The target was a DUF4873 domain-containing protein from Nocardia, possibly a single domain of it.

Target sequence: MTDYDYVGPATVTVGGRDIAVELVLRGHFQGIDGIYRWYGRIRPNPELATAVGDRAEGTVETSFGTAAAVFGDLDFWDRYRVSGRSTPPFFVPKCLADLDDPATTG

Starting antibody Fv, numbered sequentially along each chain: VH: EVQLVQSGAEVKKPGESLKISCRGSGYTFTSYFMGWVRQMPGKGLEWMGIIRPRSSQVRYSPSFQGQVTISADKSINTAYLQWSSLKASDTAMYYCARTELTGVELYVYQDYWGQGTLVTVSS VL: DIQMTQSPSSLSASVGDRVTITCRASQSVGLSLNWYQQKPGKTPKLLIYAASKLHSGVPSRFSGSGSGTDFTLTISSLQPEDFATYYCQQTIIDKPWSFGQGTKVEIK

Co-folded model of the target and the binder:
């Protein structure tokens, strides 16, 4: 349904704990304030639920990088919302050539 | 050995109330969602709604919102489907179904079903 | 709401036949599509989830394919125990779920 910018594994760090999760992430450039914003949902994870509770701050690390993140807003399906701004923990194309073929950009 | 055991068949008159049950065993009840499905005589399956037993939060099909109440008592691993005033058109088989999530993108499916509860409403 | 339309509504086939059943969604459901089997007088059983993934214990003659709006359940070699009604179900997580109307398969 919705295209994601990242789908796969990540390491979340919250309260000094490193927790392996699976998540989907998406970002966009916010026209009103000029800030790149990113957000997603984390697959249900009991260890994460113990660490986050209602809301927590920490980091998200993927193979593309690490970013500061806020965790909270648990949905009906027990997925935490994860969000951040500026540099995301996934690849963001900088020009149209980056969108044509990942192999030609790498 | 996951089992969903539903309460027995019911024969009712229009206007009466009714609460039917679905008891789960062989798994951690609060780790899964529970759905309810209606099957009218000779007809197909209709999704009615789903409950999160840990919190008792419910999502209803628009066709059933305000028509039934879905609830759970996690202390006895039981989900419920309830009518305050039955109609003849409520005559149907009612199934509970355990609901599982899988995959990174979260695919949802109903992997185990109860035996069904036949509800007959006639004057 | 997302409407799910199955075709055909019924079919007759011989043991050993390849049977295909289609399911069309009124809007894209991605891969959020399940298939169930219900034998006469019995409770439904899950066959396929996520469009193509075979549920544990389901014979390999069953397969699912498709994405978006068009999906197919295939029985590669129909067996006598496959006499049943088959239902597709979409389960988009933030929308009301719905089943198709069903396809009755009769053994000729």
């Amino acid at each position: 349904m919705t295209d994601y910018d990242y789908v796969g594994p990540a390491t979340v760090t919250v309260g000094g704990r490193d927790i392996a999760v699976e998540l989907v992430l998406r970002g966009h450039f916010q026209g009103i304030d000029g800030i790149y914003r990113w957000y997603g949902r984390i697959r249900p994870n009991p260890e994460l639920a113990t660490a986050v509770g209602d809301r927590a701050e920490g980091t998200v690390e993927t193979s593309f990088g690490t970013a500061a993140a806020v965790f909270g807003d648990l949905d009906f399906w027990d997925r935490y919302r994860v969000s951040g701004r500026s540099t995301p923990p996934f690849f963001v194309p900088k020009c149209l050539a980056d969108l044509d073929d990942p192999a030609t950009t790498g | 050995e996951v089992q969903l055991v539903q309460s027995g068949a019911e024969v009712k008159k229009p206007g009466e109330s009714l609460k039917i049950s679905c008891r789960g065993s062989g798994y951690t009840f609060t780790s899964y969602f529970m759905g309810w499905v209606r099957q009218m005589p000779g007809k197909g399956l209709e999704w009615m709604g789903i409950i999160r037993p840990r919190s008792s939060q419910v999502r209803y099909s628009p066709s059933f919102q305000g028509q039934v109440t879905i609830s759970a008592d996690k202390s006895i691993n039981t989900a419920y489907l309830q009518w305050s005033s039955l109609k003849a058109s409520d005559t149907a088989m009612y199934y509970c179904a355990r609901t599982e999530l899988t995959g990174v993108e979260l695919y949802v499916y109903q992997d185990y079903w109860g035996q069904g509860t036949l509800v007959t409403v006639s004057s | 709401d997302i409407q799910m339309t199955q075709s055909p509504s019924s079919l007759s086939a011989s043991v050993g036949d390849r049977v295909t059943i289609t399911c069309r969604a009124s809007q894209s459901v991605g891969l959020s599509l399940n298939w169930y089997q219900q034998k006469p007088g019995k409770t439904p059983k899950l066959l396929i989830y996520a469009a193509s993934k075979l549920h544990s214990g389901v014979p390999s003659r069953f397969s699912g394919s498709g994405s978006g709006t068009d999906f197919t359940l295939t029985i590669s070699s129909l067996q006598p125990e496959d006499f049943a009604t088959y239902y597709c179900q979409q389960t988009i997580i933030d929308k009301p779920w719905s089943f198709g109307q069903g396809t009755k398969v009769e053994i000729k």

All structures and binding outcomes were predicted by computation, and none was measured in the laboratory.

The first round changed light-chain lysine 95 to leucine, at a CDR-L3 position with no stable contact with the target. The mutation was predicted to be harmless but no improvement, so the starting design remained the parent, the best design so far. Leucine found no partner either, suggesting that this position lay outside the interface.

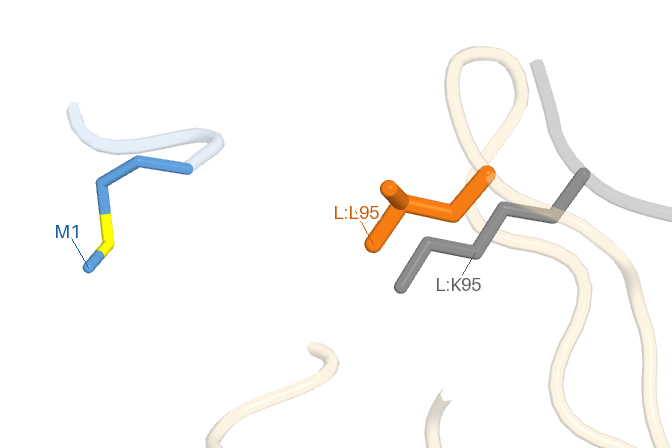
Light-chain lysine 95 to leucine with target Met1; old side chains are gray, new ones orange and target residues blue. Throughout, dashed lines are the polar contacts of just the one model drawn; the discussion ignores those that don't recur across predictions.

Round 2 changed heavy-chain phenylalanine 33, which lay against target Phe76 and Trp77 from CDR-H1, to histidine. The design came out level in the prediction and was set aside. Histidine kept both contacts and hydrogen-bonded to the Phe76 backbone, as its flat, polar ring allows, but heavy-chain Val104 lost target Glu22.

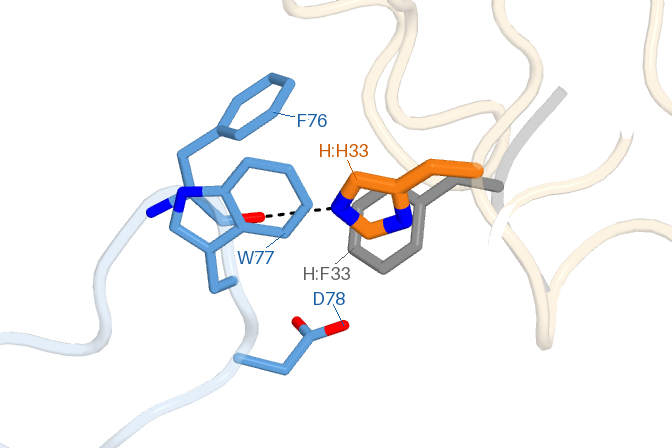
Heavy-chain phenylalanine 33 to histidine, with target Phe76, Trp77 and Asp78.

Round 3 changed heavy-chain arginine 54 to leucine and arginine 59 to lysine, both in CDR-H2. The former made a salt bridge with target Asp78, and the latter touched target Phe76. By the model, binding was about as likely as before, and the parent stayed. Lysine still reached Phe76, while leucine made no lasting contact, so the salt bridge appeared dispensable.

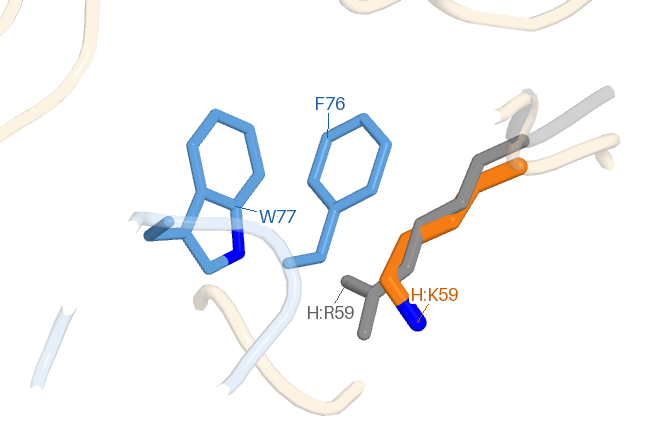
Heavy-chain arginine 59 to lysine, with target Phe76 and Trp77.

Round 4 combined heavy-chain phenylalanine 33 to histidine with glutamate 105 to isoleucine. The phenylalanine contacted target Phe76 and Trp77, while the CDR-H3 glutamate only grazed target Tyr4, Val7 and Val24. This pair came out ahead in the prediction and became the parent. Histidine again bonded to the Phe76 backbone, and isoleucine settled against Tyr4 and Val7. Since histidine alone had been neutral, the gain probably came from replacing a charge with a hydrophobic group beside this nonpolar patch, perhaps in concert with the histidine.

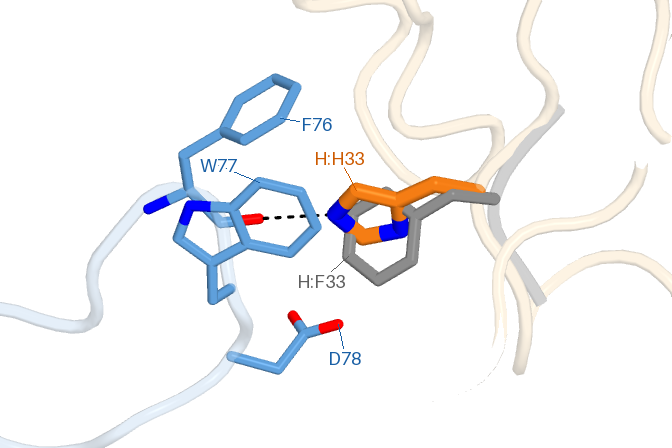
Heavy-chain phenylalanine 33 to histidine, with target Phe76, Trp77 and Asp78.

Round 5 changed heavy-chain arginine 52 to asparagine, heavy-chain valine 58 to threonine and light-chain isoleucine 93 to leucine. The arginine touched target Phe76 and formed a salt bridge with Asp78, the valine brushed Phe76, and the isoleucine met target Trp77 through both its side chain and a backbone hydrogen bond. The set was predicted to be helpful and was carried forward. Asparagine stayed against Phe76 and hydrogen-bonded to its backbone and to Asp78. Threonine remained peripheral, and leucine kept the Trp77 contact without the hydrogen bond. A short amide may suit this target loop, although no single mutation could be credited.

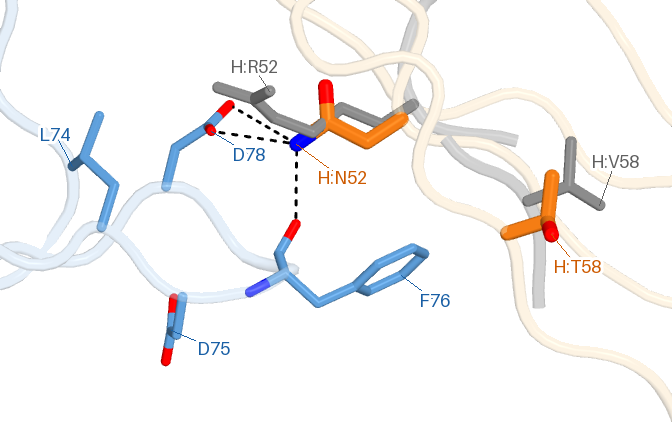
Heavy-chain arginine 52 to asparagine and valine 58 to threonine, with target Leu74, Asp75, Phe76 and Asp78.

In round 6, heavy-chain arginine 59 to leucine was paired with leucine 101 to isoleucine; the old residues rested against target Phe76 and Trp77, respectively. The prediction was essentially unchanged, as was the parent. Leu59 preserved the Phe76 contact, which apparently needed no charge, while Ile101 left Trp77 and merely skirted target Arg43.

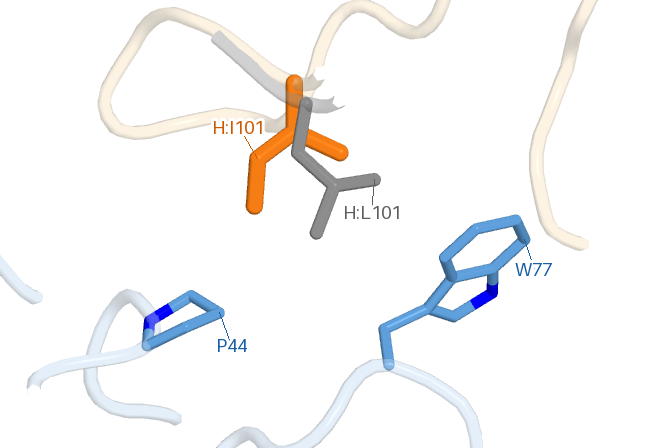
Heavy-chain leucine 101 to isoleucine, with target Pro44 and Trp77.

Round 7 changed heavy-chain threonine 102 to isoleucine, heavy-chain glycine 103 to alanine and light-chain leucine 93 to tryptophan. The threonine grazed target Arg43, the glycine backbone hydrogen-bonded to it, and the leucine touched target Trp77. The design came out behind in the prediction and was dropped. Ile102 took over the backbone bond, but Ala103 and Trp93 had no stable contacts, and heavy-chain Leu101 also lost Trp77. Tryptophan may have been too bulky, or alanine may have disturbed the loop.

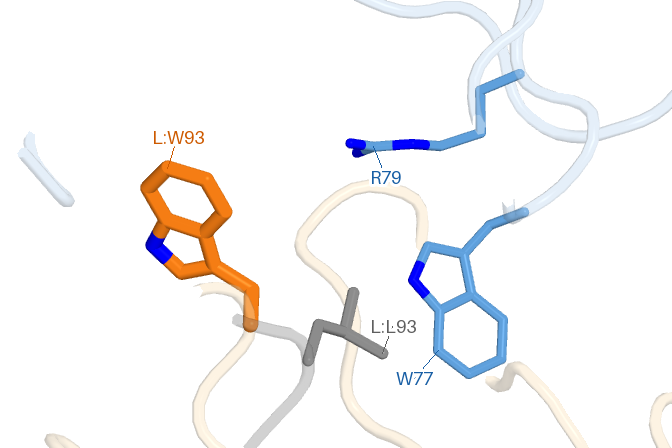
Light-chain leucine 93 to tryptophan, with target Trp77 and Arg79.

Round 8 changed heavy-chain isoleucine 51, at the fringe of target Phe76, to glutamate. This was predicted to be neutral and was not kept. Glutamate was equally marginal, which probably explained why its charge mattered little to modelled binding.

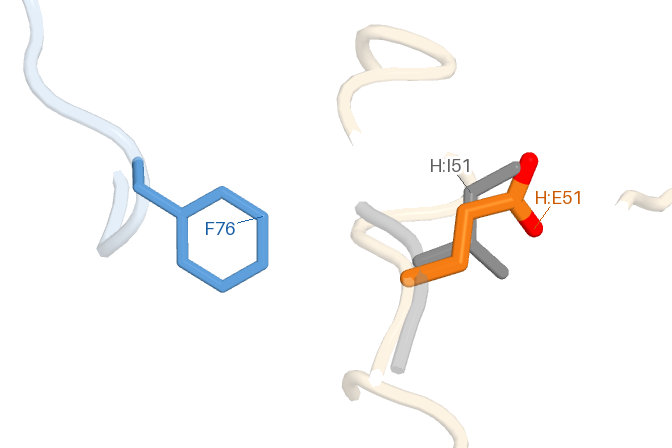
Heavy-chain isoleucine 51 to glutamate, with target Phe76.

Round 9 changed heavy-chain isoleucine 105 to valine and leucine 106 to isoleucine. In the parent, the first touched target Tyr4 and the second target Pro44 and Arg79. The model found binding no more likely, and the parent stood. Valine met target Val7 instead, and Ile106 lay along target Arg43 and Arg79, suggesting that similar hydrophobic residues could trade partners here.

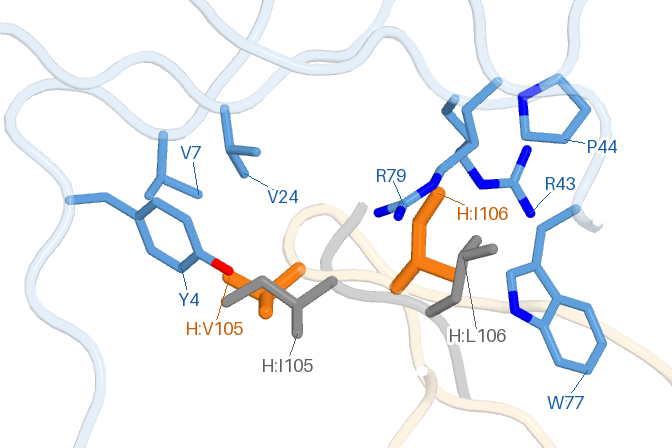
Heavy-chain isoleucine 105 to valine and leucine 106 to isoleucine, with target residues including Tyr4, Val7, Arg43 and Arg79.

Round 10 changed heavy-chain asparagine 52 to tyrosine, threonine 102 to glutamine and leucine 106 to glutamine. The asparagine bonded to target Phe76 and Asp78, the threonine brushed target Arg43, and the leucine contacted target Pro44 and Arg79. The combination was predicted to be harmful and was discarded. Tyrosine still bonded to Asp78 but not to the Phe76 backbone, and Gln102 stayed peripheral. Gln106 hydrogen-bonded to Arg79 and the target Arg41 backbone. These new bonds may not have repaid the loss of the asparagine or of the hydrophobic leucine.

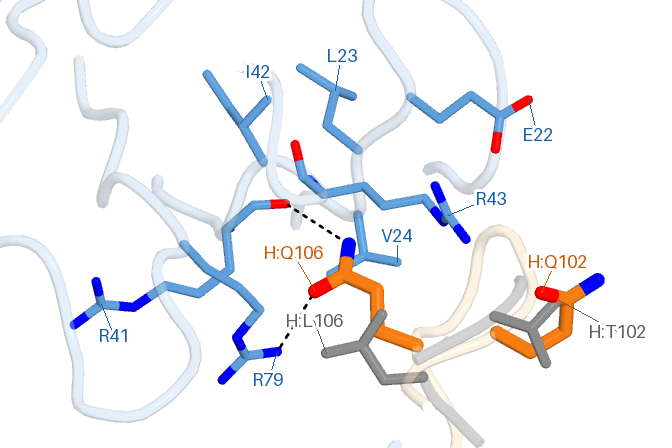
Heavy-chain threonine 102 and leucine 106 to glutamine, with target residues including Arg41, Arg43 and Arg79.

Round 11 changed heavy-chain isoleucine 50 to glycine, threonine 58 to serine and valine 104 to glycine. The isoleucine lay against target Phe76 and Trp77, the threonine grazed Phe76, and the valine covered target Val7, Glu22 and Leu23. By the model, this design was less likely to bind, and it was rejected. Gly50 and Ser58 scarcely reached Phe76, Gly104 lost its contacts, and the antibody shifted on the target. Removing two hydrophobic supports at once was the likely cause.

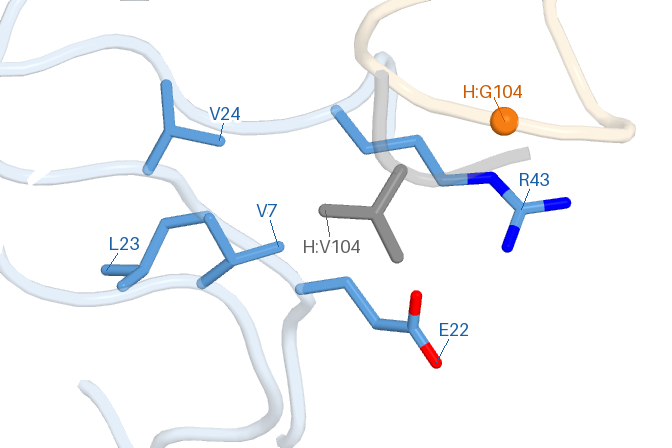
Heavy-chain valine 104 to glycine, with target Val7, Glu22, Leu23, Val24 and Arg43.

Round 12 changed heavy-chain isoleucine 51, still only skimming target Phe76, to leucine. It came out even with the parent in the prediction and was left behind. Like glutamate, leucine hardly engaged Phe76, consistent with a minor role in recognition.

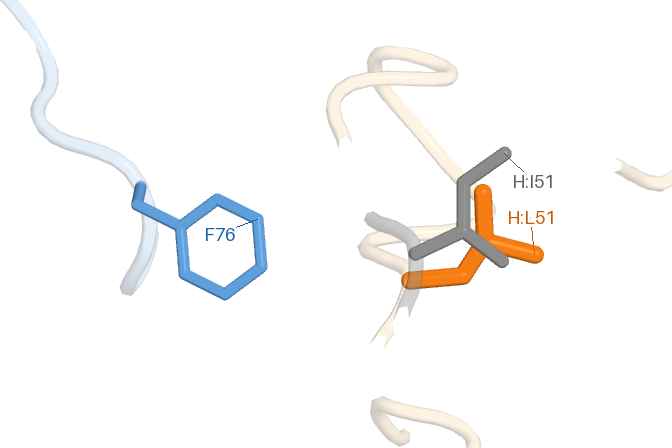
Heavy-chain isoleucine 51 to leucine, with target Phe76.

Round 13 changed heavy-chain arginine 54, the salt-bridge partner of target Asp78, to lysine. The mutation was predicted to be harmless, without displacing the parent. Lysine retained the charge but only brushed Asp78, again implying that the bridge contributed little.

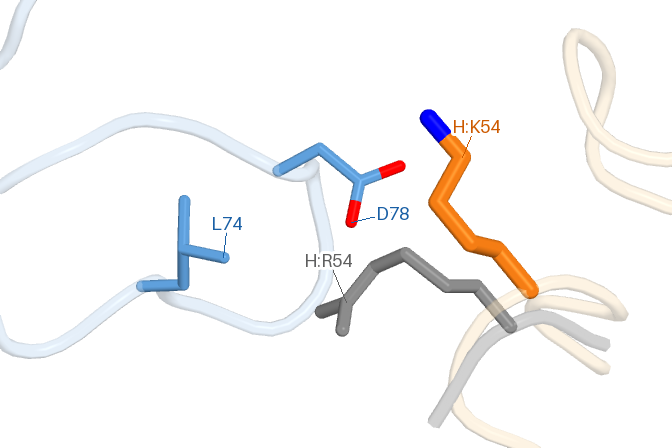
Heavy-chain arginine 54 to lysine, with target Leu74 and Asp78.

Round 14 changed heavy-chain threonine 102 to glycine, isoleucine 105 to phenylalanine and leucine 106 to phenylalanine. These had respectively grazed target Arg43, touched Tyr4, and touched Pro44 and Arg79. The prediction put the design level with the parent, which was retained. Gly102 remained marginal, Phe105 reached target Tyr4 and Val7, and Phe106 spread across target Val24, Arg41, Ile42, Arg43 and Arg79. The surface evidently had room for rings, though contacts lost by heavy-chain Leu101 and Val104 may have offset any benefit.

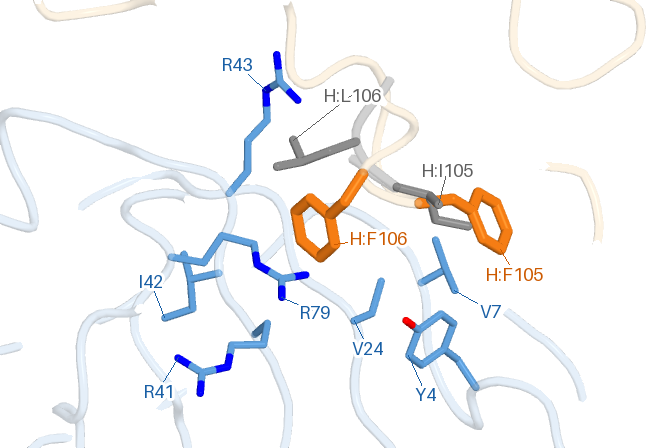
Heavy-chain isoleucine 105 and leucine 106 to phenylalanine, with target residues including Tyr4, Val7, Val24 and Arg79.

Round 15 changed heavy-chain leucine 101, a contact of target Trp77, to glutamine. Binding was about equally likely by the model, and the mutation was not adopted. Glutamine only skirted target Pro44 and Trp77, and heavy-chain Gly103 lost its bond to target Arg43, so neither interaction seemed essential.

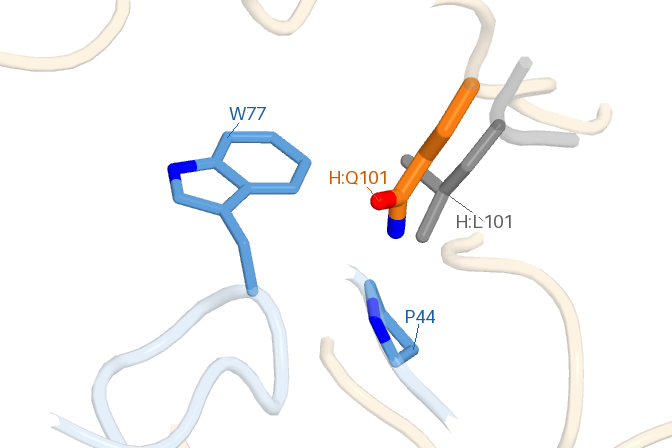
Heavy-chain leucine 101 to glutamine, with target Pro44 and Trp77.

Round 16 changed heavy-chain arginine 54, paired with target Asp78, to glutamine. This too was predicted to be neutral, leaving the parent in place. Glutamine made no persistent contact; exposure to water may explain why the salt bridge was worth so little.

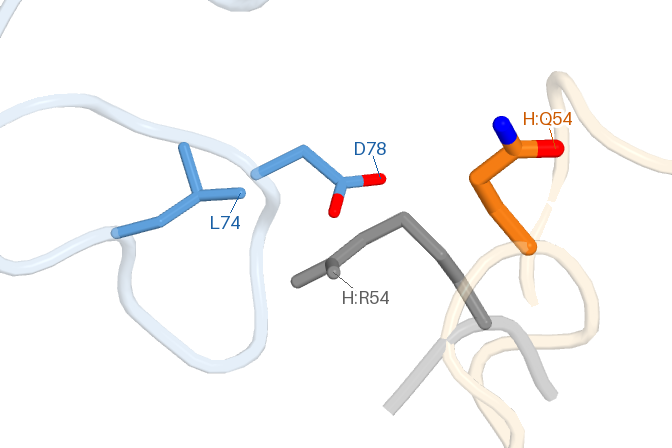
Heavy-chain arginine 54 to glutamine, with target Leu74 and Asp78.

Round 17 changed heavy-chain valine 108, a CDR-H3 residue that had come to rest against target Trp77, to proline. The design came out ahead in the prediction and became the parent. Proline had no stable target contact, although heavy-chain Leu106 regained target Arg43. The contacts did not readily explain the gain; proline may have stiffened the loop in a suitable shape.

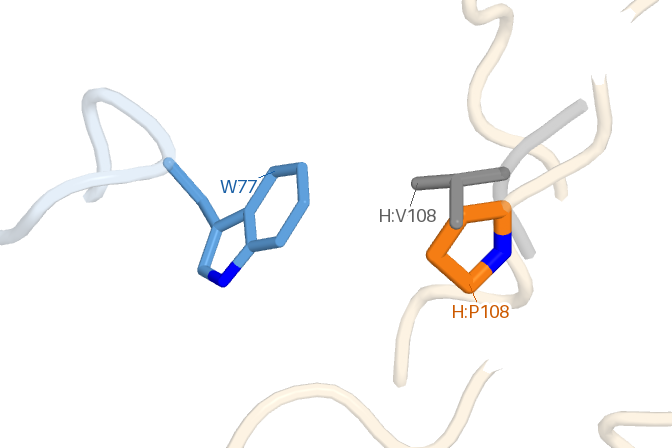
Heavy-chain valine 108 to proline, with target Trp77.

Round 18 changed heavy-chain arginine 59, heavy-chain leucine 106 and light-chain leucine 93 each to isoleucine. The first touched target Phe76, the second target Arg43, Pro44 and Arg79, and the third target Trp77. The set was predicted to be harmless but no better, and was not kept. Ile59 held Phe76, Ile106 contacted Trp77 and Arg79, and Ile93 recovered the backbone bond to Trp77, suggesting that these sites accepted comparable nonpolar surfaces.

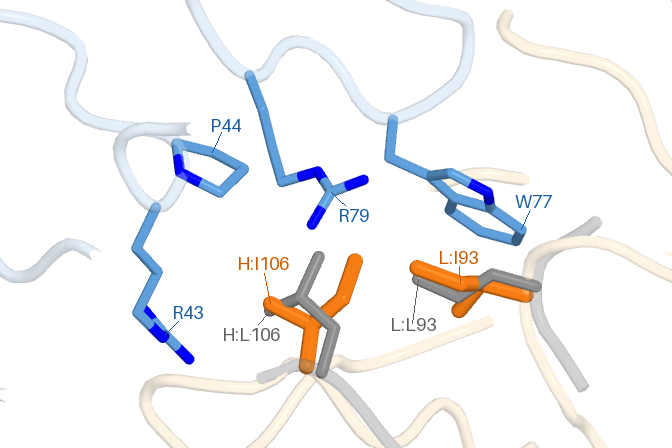
Heavy-chain leucine 106 and light-chain leucine 93 to isoleucine, with target Arg43, Pro44, Trp77 and Arg79.

The best design overall was that of round 17, which came out far ahead of the start in the prediction and had a confidently modelled interface. It carried heavy-chain His33, Asn52, Thr58, Ile105 and Pro108, and light-chain Leu93.

Its sequence was: VH: EVQLVQSGAEVKKPGESLKISCRGSGYTFTSYHMGWVRQMPGKGLEWMGIINPRSSQTRYSPSFQGQVTISADKSINTAYLQWSSLKASDTAMYYCARTELTGVILYPYQDYWGQGTLVTVSS VL: DIQMTQSPSSLSASVGDRVTITCRASQSVGLSLNWYQQKPGKTPKLLIYAASKLHSGVPSRFSGSGSGTDFTLTISSLQPEDFATYYCQQTILDKPWSFGQGTKVEIK

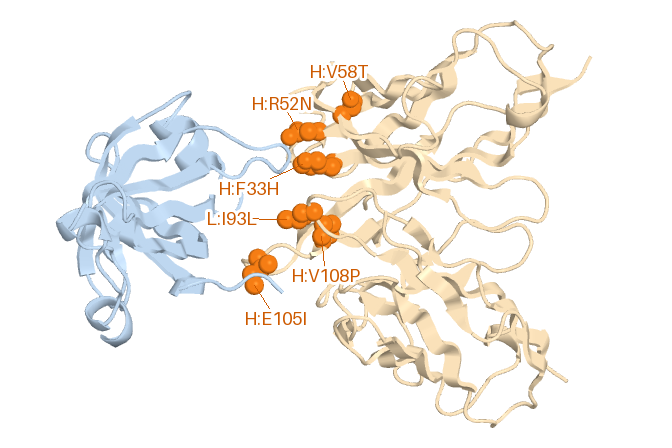
The final complex, with the target pale blue, the binder pale orange and side chains differing from the start as orange spheres.

The predictions favored a binder that enclosed target Phe76 and Trp77 with heavy-chain His33 and Ile50 and light-chain Trp97, alongside leucine or isoleucine at light-chain 93. Compact polar groups at heavy-chain 33 and 52 bonded to the Phe76 backbone, with Asn52 also reaching target Asp78. In CDR-H3, they favored hydrophobic side chains at heavy-chain 104 to 106, facing target Tyr4, Val7, Leu23, Pro44 and Arg79, and proline at 108. Heavy-chain 51, 54, 59 and 101 tolerated varied chemistry.

The changes to avoid appeared only in combination, so each remained a suspect: glycine at heavy-chain 50 or 104, tyrosine at 52, alanine at 103, glutamine at 106 and tryptophan at light-chain 93. Extra contacts or hydrogen bonds did not by themselves improve predicted binding.